The target is bacterial acyl carrier protein.

Target sequence: MNNSEILLKLNAIFQEELDVEGITLTEETTAEDIEEWDSLSHIQLIVAIEKAFKIRFTSSEIQSWNNVGEMVESIKQK

Starting minibinder sequence: SLIREVEKIVVEMYWFVETQIEESEERIKQGGSGEDALLLPILLAIAAILRSIIEEMIEERKRRRRQ

All structures and changes in binding described here are computed predictions, not laboratory measurements.

Lysine in place of the binder's Glu22 likely disfavors complex formation. From the binder's first helix, the glutamate rests against target Thr58 and Ser59 and hydrogen-bonds to the Ser59 and Ser60 backbone and the Ser60 side chain. Lysine cannot accept hydrogen bonds as a carboxylate does, which may explain why it only grazes Thr58. The starting design is kept.

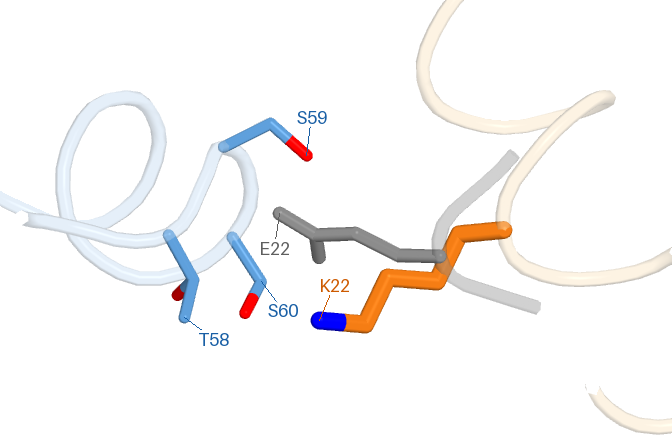
Lysine in place of binder Glu22, with the old side chain gray, the new one orange, and target Thr58, Ser59 and Ser60 blue. The close-ups each come from a single predicted structure, whose polar contacts are dashed; only those that persist from model to model count as bonds in the text.

Next comes glutamine in place of binder Glu18, and the prediction is reduced binding. Both side chains merely brush target Ser59, so the local contacts do not explain the result. Farther away, binder Arg65 loses its hydrogen bond to the backbone of target Glu17.

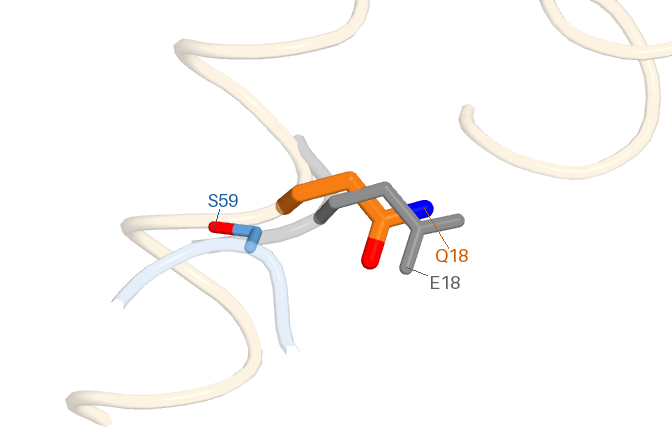
Glutamine in place of binder Glu18, beside target Ser59.

The design with tyrosine in place of Glu22 and methionine in place of Ile54 is predicted to bind the target far worse. On the second helix, Met54 keeps the contact with target Ile43 and adds Leu40. Tyr22, however, finds no lasting partner. Losing the glutamate's hydrogen bonds is a plausible cost, though the two substitutions cannot be judged separately.

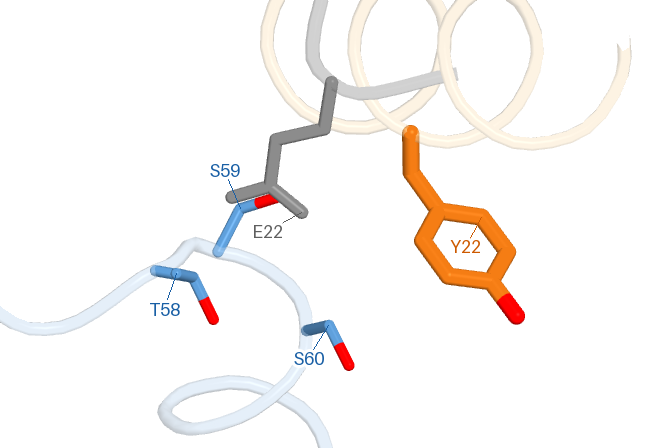
Tyrosine in place of binder Glu22, with target Thr58, Ser59 and Ser60.

Against the best design so far, still the starting one, isoleucine in place of Glu22 with glutamate in place of Arg65 gives much weaker predicted binding. Ile22 touches target Ser59, but its side chain cannot hydrogen-bond, and Glu65 gives up the bond to the target's Glu17 backbone. Binder Thr19 also lets go of target Ser59 and Gln63, so polar contacts disappear at both ends of the interface.

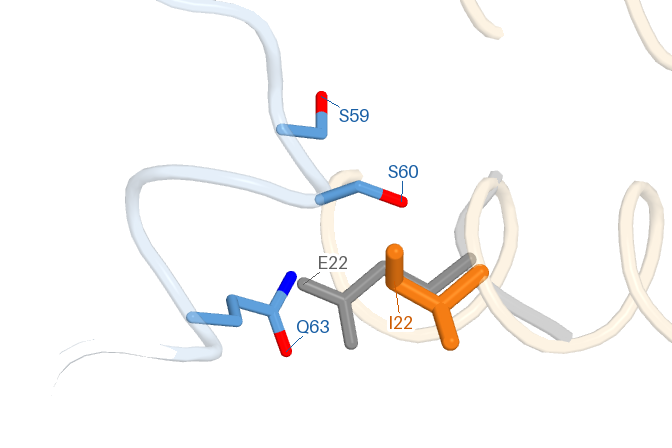
Isoleucine in place of binder Glu22, with target Ser59, Ser60 and Gln63 and the old binder laid onto the new pose.

Together, isoleucine in place of Val11, tyrosine in place of Glu22 and glutamate in place of Lys62 likely disfavor complex formation. The binder shifts: Ile11 retains target Leu40 and Ile43 but loses Ser39, while Tyr22 leans on target Gln63 without the former hydrogen bonds. Glu62 sits near target Glu17, where the two negative charges may repel. Any of these changes could contribute.

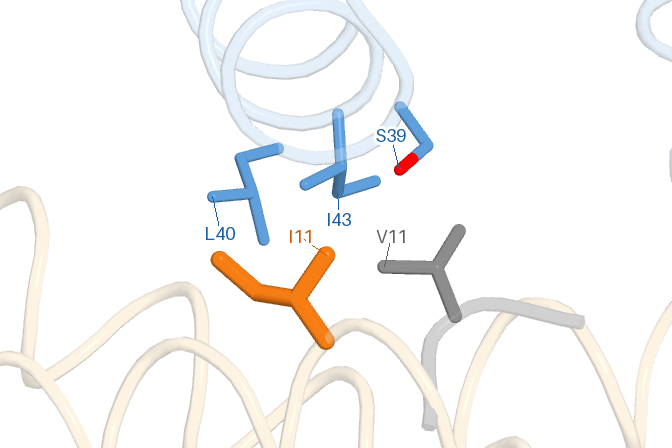
Isoleucine in place of binder Val11, with target Ser39, Leu40 and Ile43.

For glutamate in place of Ile54 and alanine in place of Arg61, the prediction is greatly reduced binding. Originally, Ile54 lies against target Ile43, while Arg61 forms a salt bridge with target Asp38 and rests on Leu40. The new binder cannot be placed reliably, so its contacts are unknown. Putting a charge against a hydrophobic surface while deleting a salt bridge is a plausible cause.

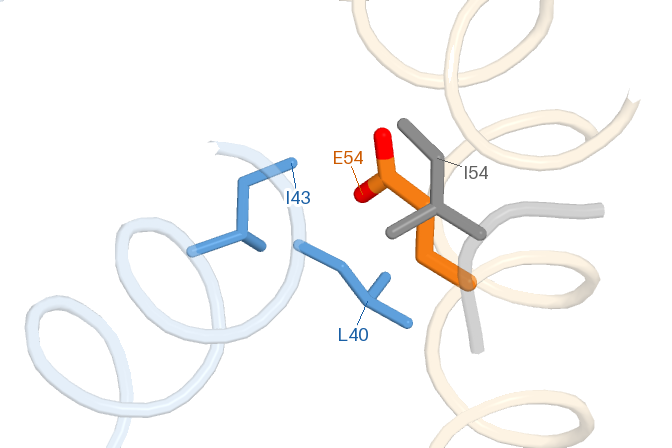
Glutamate in place of binder Ile54, with target Leu40 and Ile43.

The design with glutamate in place of Lys8 and leucine in place of Arg61 is expected to bind worse. Position 8 gives up only a glancing contact with target Ser39. Leu61 cannot pair with target Asp38 and scarcely reaches Leu40, which looks like the larger loss. New salt bridges from binder Glu18 and Arg51 to target Arg56 and Glu50, respectively, apparently do not compensate.

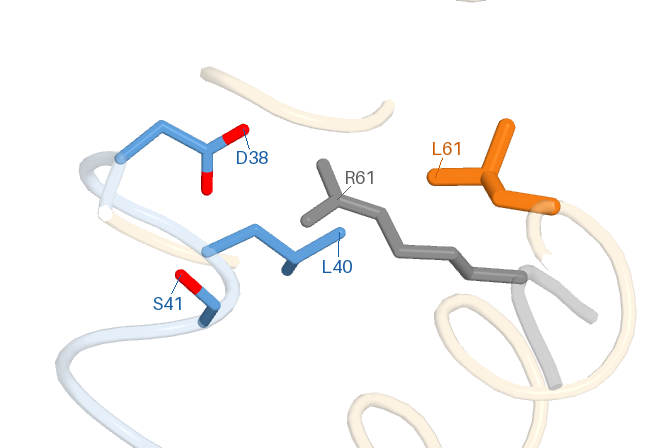
Leucine in place of binder Arg61, with target Asp38, Leu40 and Ser41.

Compared with the best design so far, one with tryptophan in place of Ile54 and methionine in place of Ile58 has far weaker modelled binding. The two isoleucines, a helical turn apart, cover target Leu40, Ile43 and Gln44. No dependable arrangement emerges for their replacements. The bulky indole may crowd this patch, but that is conjecture. The starting design still stands.

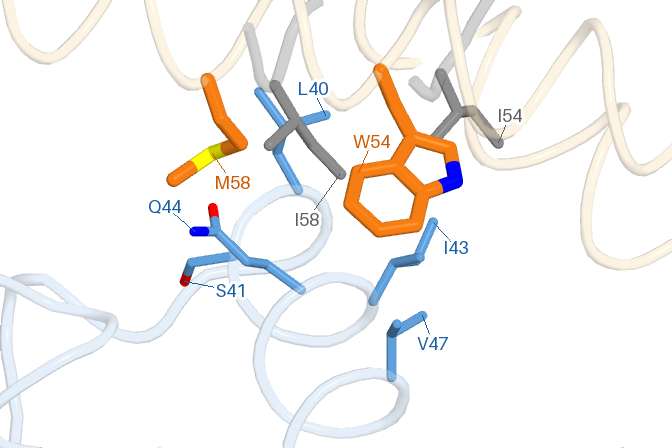
Tryptophan and methionine in place of binder Ile54 and Ile58, with target Leu40, Ser41, Ile43, Gln44 and Val47.

Leucine in place of Glu18, combined with methionine in place of Arg51, likely favors complex formation. Leu18 only skims target Ser59, as the glutamate does. Whereas Arg51 has no stable partner, Met51 settles against target Ile43, Gln44 and Val47, and its flexible, nonpolar chain plausibly suits this largely hydrophobic surface. Elsewhere, binder Tyr14 reaches target Ile43 and binder Glu25 pairs with target Arg56, although binder Thr19 loses its hydrogen bonds. Both substitutions are carried forward.

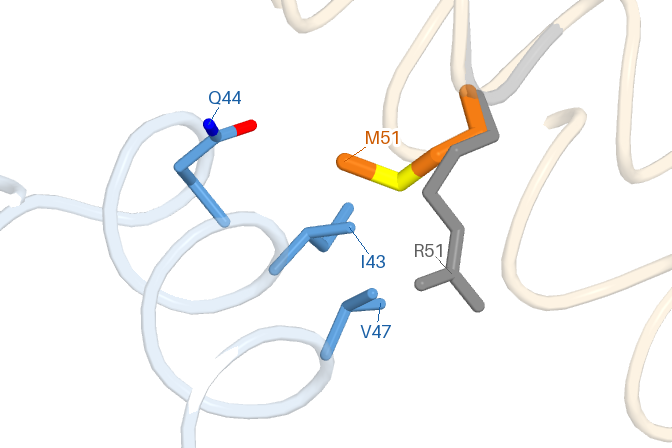
Methionine in place of binder Arg51, with target Ile43, Gln44 and Val47 and the old binder laid onto the new pose.

With tryptophan in place of Glu25 and tyrosine in place of Arg65, the prediction is a large drop in binding. Trp25 forfeits the salt bridge to target Arg56. Arg65, which now hydrogen-bonds to the backbone of target Leu18 and Asp19, gives way to a ring that hardly meets Asp19. Binder Met51 also slips off target Ile43 and Val47, so the cost may be both polar and hydrophobic.

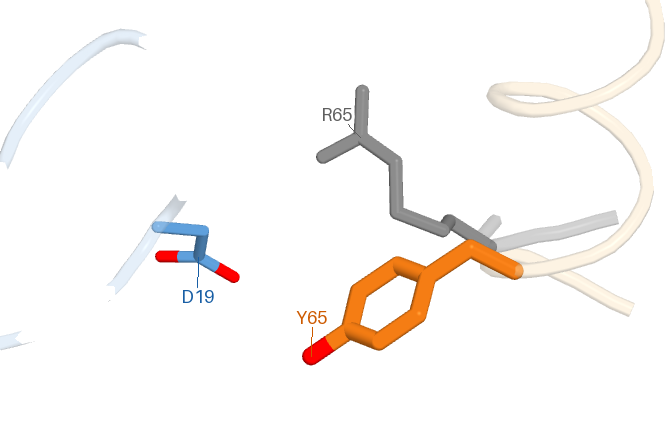
Tyrosine in place of binder Arg65, with target Asp19 and the old binder laid onto the new pose.

The design with alanine in place of Glu5, isoleucine in place of Leu38 and aspartate in place of Glu55 is predicted to bind better. None of the original residues contacts the target consistently, and of the new ones only Asp55 comes within grazing distance, at target Gln44. The contacts do not account for the gain. All three substitutions join the best design so far.

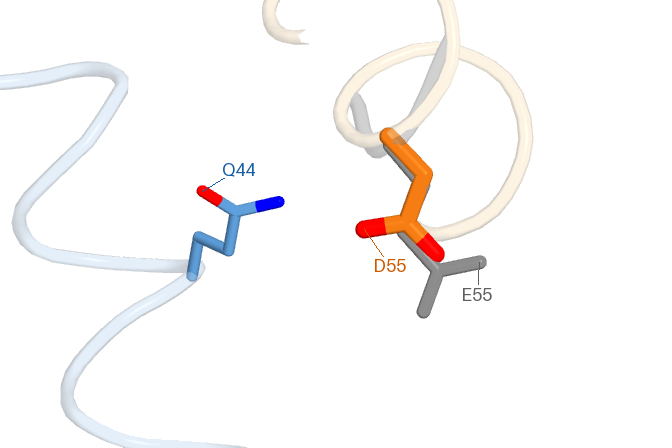
Aspartate in place of binder Glu55, beside target Gln44.

Relative to that design, methionine in place of Lys62 gives weaker predicted binding. In this background, the lysine hydrogen-bonds to the backbone of target Glu17 and lies against Asp19, whereas methionine just brushes target Gln44. Binder Met51 also loses part of its packing. A positive hydrogen-bond donor probably suits this acidic stretch of the target better, and Lys62 stays.

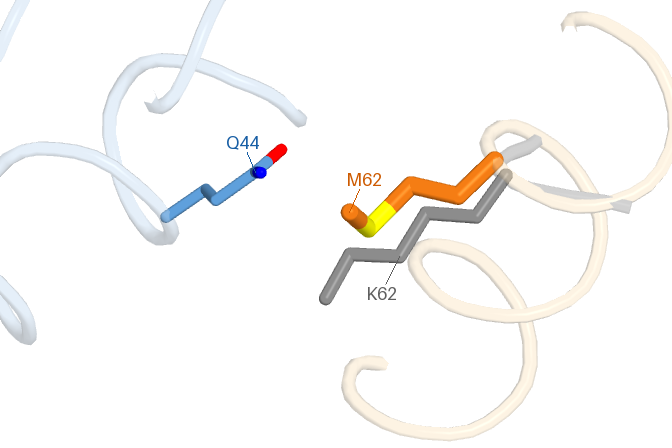
Methionine in place of binder Lys62, with target Gln44 and the old binder laid onto the new pose.

Proline in place of Glu25, tyrosine in place of Ile54 and alanine in place of Arg61 likely disfavor complex formation strongly. The replaced residues supply salt bridges to target Arg56 and Asp38 and cover Leu40 and Ile43. The new complex is too uncertain for its contacts to be read. Beyond removing both bridges, the substitutions may distort the first helix, since proline lacks a backbone amide hydrogen.

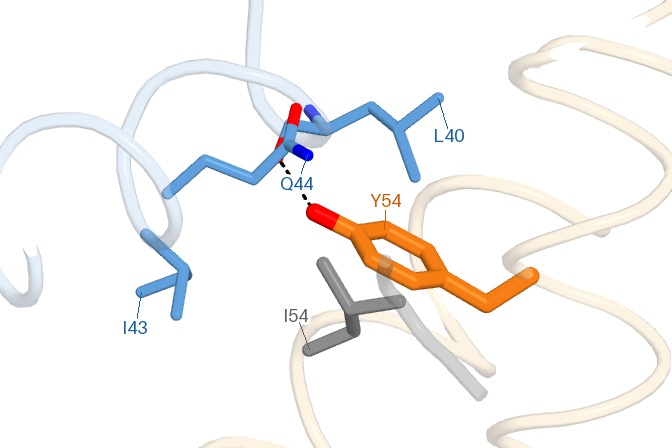
Tyrosine in place of binder Ile54, with target Leu40, Ile43 and Gln44.

Now consider valine in place of Ile58 and proline in place of Arg61. The prediction is sharply reduced binding. The shorter Val58 keeps target Leu40 and Gln44 but no longer reaches Ser41. Pro61 loses both the salt bridge to target Asp38 and the contact with Leu40, and it may also bend the second helix.

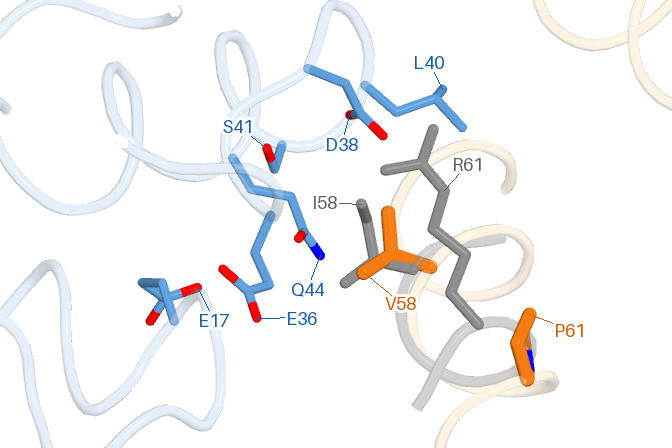
Valine and proline in place of binder Ile58 and Arg61, with target Glu17, Glu36, Asp38, Leu40, Ser41 and Gln44.

The design with glutamate in place of Ile54, lysine in place of Arg61 and glutamate in place of Arg65 is expected to bind far worse. In the best design so far, Ile54 covers target Leu40 and Ile43, and the arginines pair with target Asp38 and Glu36. The altered binder has no trustworthy placement. Lysine preserves one positive charge, but the new carboxylates would face a hydrophobic patch and an acidic loop, probably poor partners.

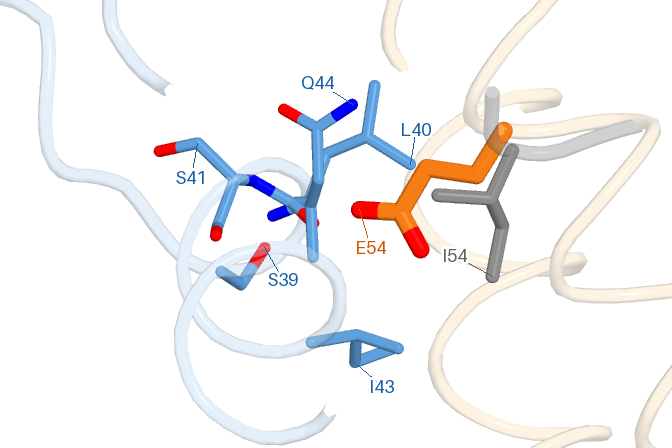
Glutamate in place of binder Ile54, laid onto the earlier design's pose, with target Ser39, Leu40, Ser41, Ile43 and Gln44.

Set beside the best design so far, one with glutamate in place of binder Leu18 has about the same predicted binding. This return to the starting residue trades packing against target Ser59 for a salt bridge with target Arg56. The even outcome suggests that the earlier gain from Leu18 and Met51 owes more to the methionine. Leu18 is retained.

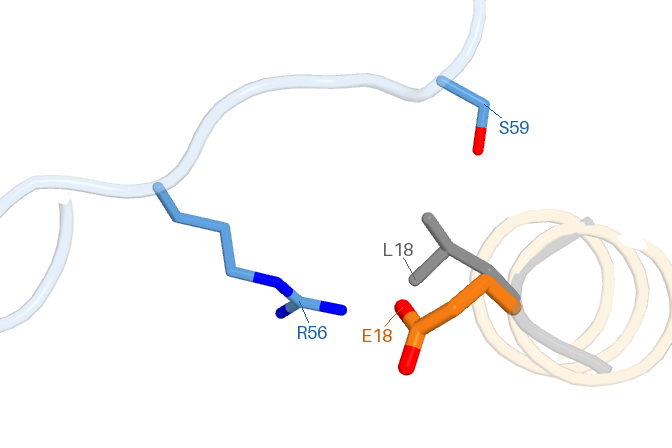
Glutamate in place of binder Leu18, with target Arg56 and Ser59.

Aspartate in place of Glu22, along with glutamine in place of Arg65, likely disfavors complex formation. Asp22 still touches target Thr58 and bonds to the Ser59 backbone, but misses the Ser59 side chain, perhaps because it is one carbon shorter. Neutral Gln65 loses the salt bridge to target Glu36 and the bond to the target's Leu18 backbone. Either substitution could be responsible.

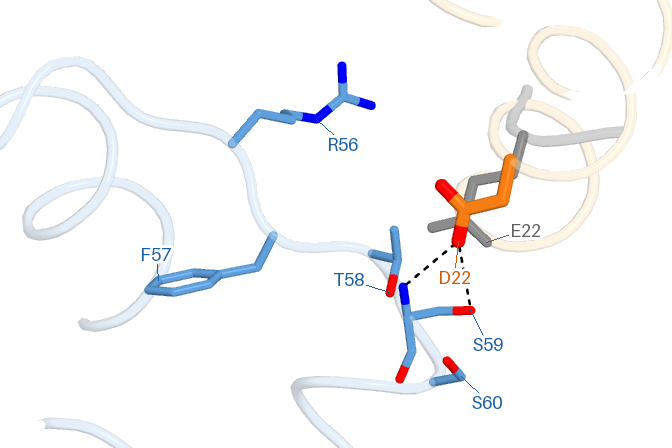
Aspartate in place of binder Glu22, with target Arg56, Phe57, Thr58, Ser59 and Ser60.

For phenylalanine in place of Met51, histidine in place of Ile58 and alanine in place of Lys62, the prediction is much reduced binding. Phe51 holds target Ile43 and Val47 but not Gln44. His58 bonds to the target's Glu17 backbone while leaving Leu40 and Ser41, and Ala62 loses the lysine's contacts with target Glu17 and Asp19. Thinner packing around target Leu40 may be part of the cost. None is kept.

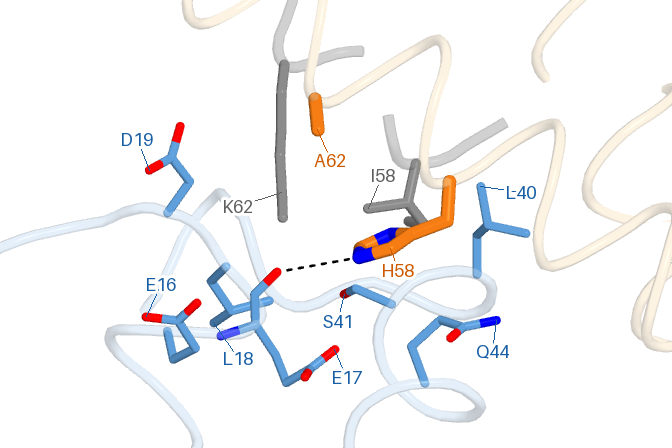
Histidine and alanine in place of binder Ile58 and Lys62, with target Glu16 through Asp19, Leu40, Ser41 and Gln44.

The design with leucine in place of Trp15 is predicted to bind the target better. Tryptophan lies against target Ile43, Ile46 and Ile62. Leucine keeps Ile43 and Ile62 and adds Gln63, and its backbone hydrogen-bonds to target Ser59. Binder Thr19 regains its bond to Ser59, and binder Lys8 meets target Ser39. The smaller side chain may let the first helix seat more comfortably, outweighing lost contacts from binder Tyr14, Glu22 and Glu25 to target Ile43, the Ser59 side chain and Arg56, respectively. The substitution is kept.

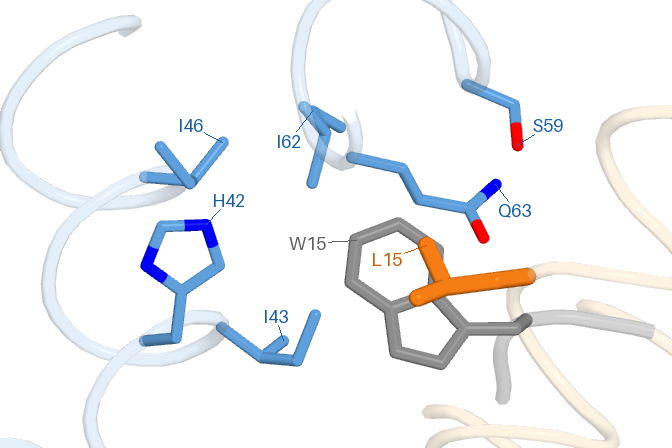
Leucine in place of binder Trp15, with target His42, Ile43, Ile46, Ser59, Ile62 and Gln63.

This is the best design overall, carrying Ala5, Leu15, Leu18, Ile38, Met51 and Asp55. It is predicted to bind far better than the starting design, and its interface is modelled with confidence.

Final sequence: SLIRAVEKIVVEMYLFVLTQIEESEERIKQGGSGEDAILLPILLAIAAILMSIIDEMIEERKRRRRQ

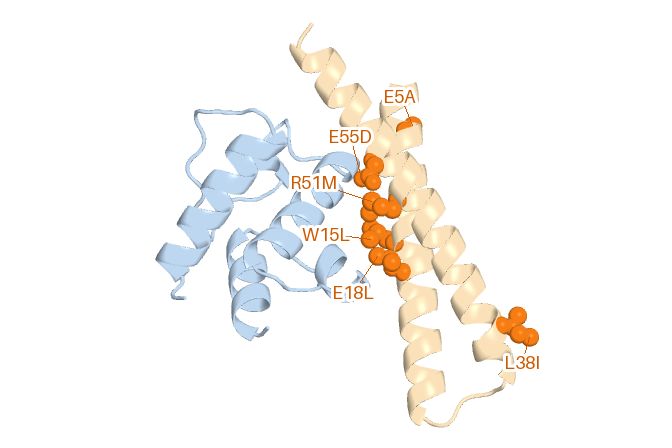
The final complex, with the target pale blue, the binder pale orange and side chains that differ from the start as orange spheres.

The predictions favor a binder that covers target Leu40 and Ile43 with moderately sized nonpolar side chains, here Val11, Leu15, Ile54, Met57 and Ile58. Leucine is preferred to tryptophan at binder position 15, and methionine appears preferable to arginine at 51. Around that center, they favor binder Glu22 and Thr19 for hydrogen bonds at target Ser59, and positive residues facing the target's acidic surface: Arg61 for target Asp38, with Lys62 and Arg65 toward target Glu17 and Asp19.

They argue against lysine at binder position 22, glutamine at 18 and methionine at 62, each tested alone. With less certainty, because the substitutions come in combinations, they also discourage other replacements of Glu22, charged or bulky aromatic residues at 54, replacing Ile58, Arg61 or Arg65, acidic residues at 62 or 65, and proline within either helix.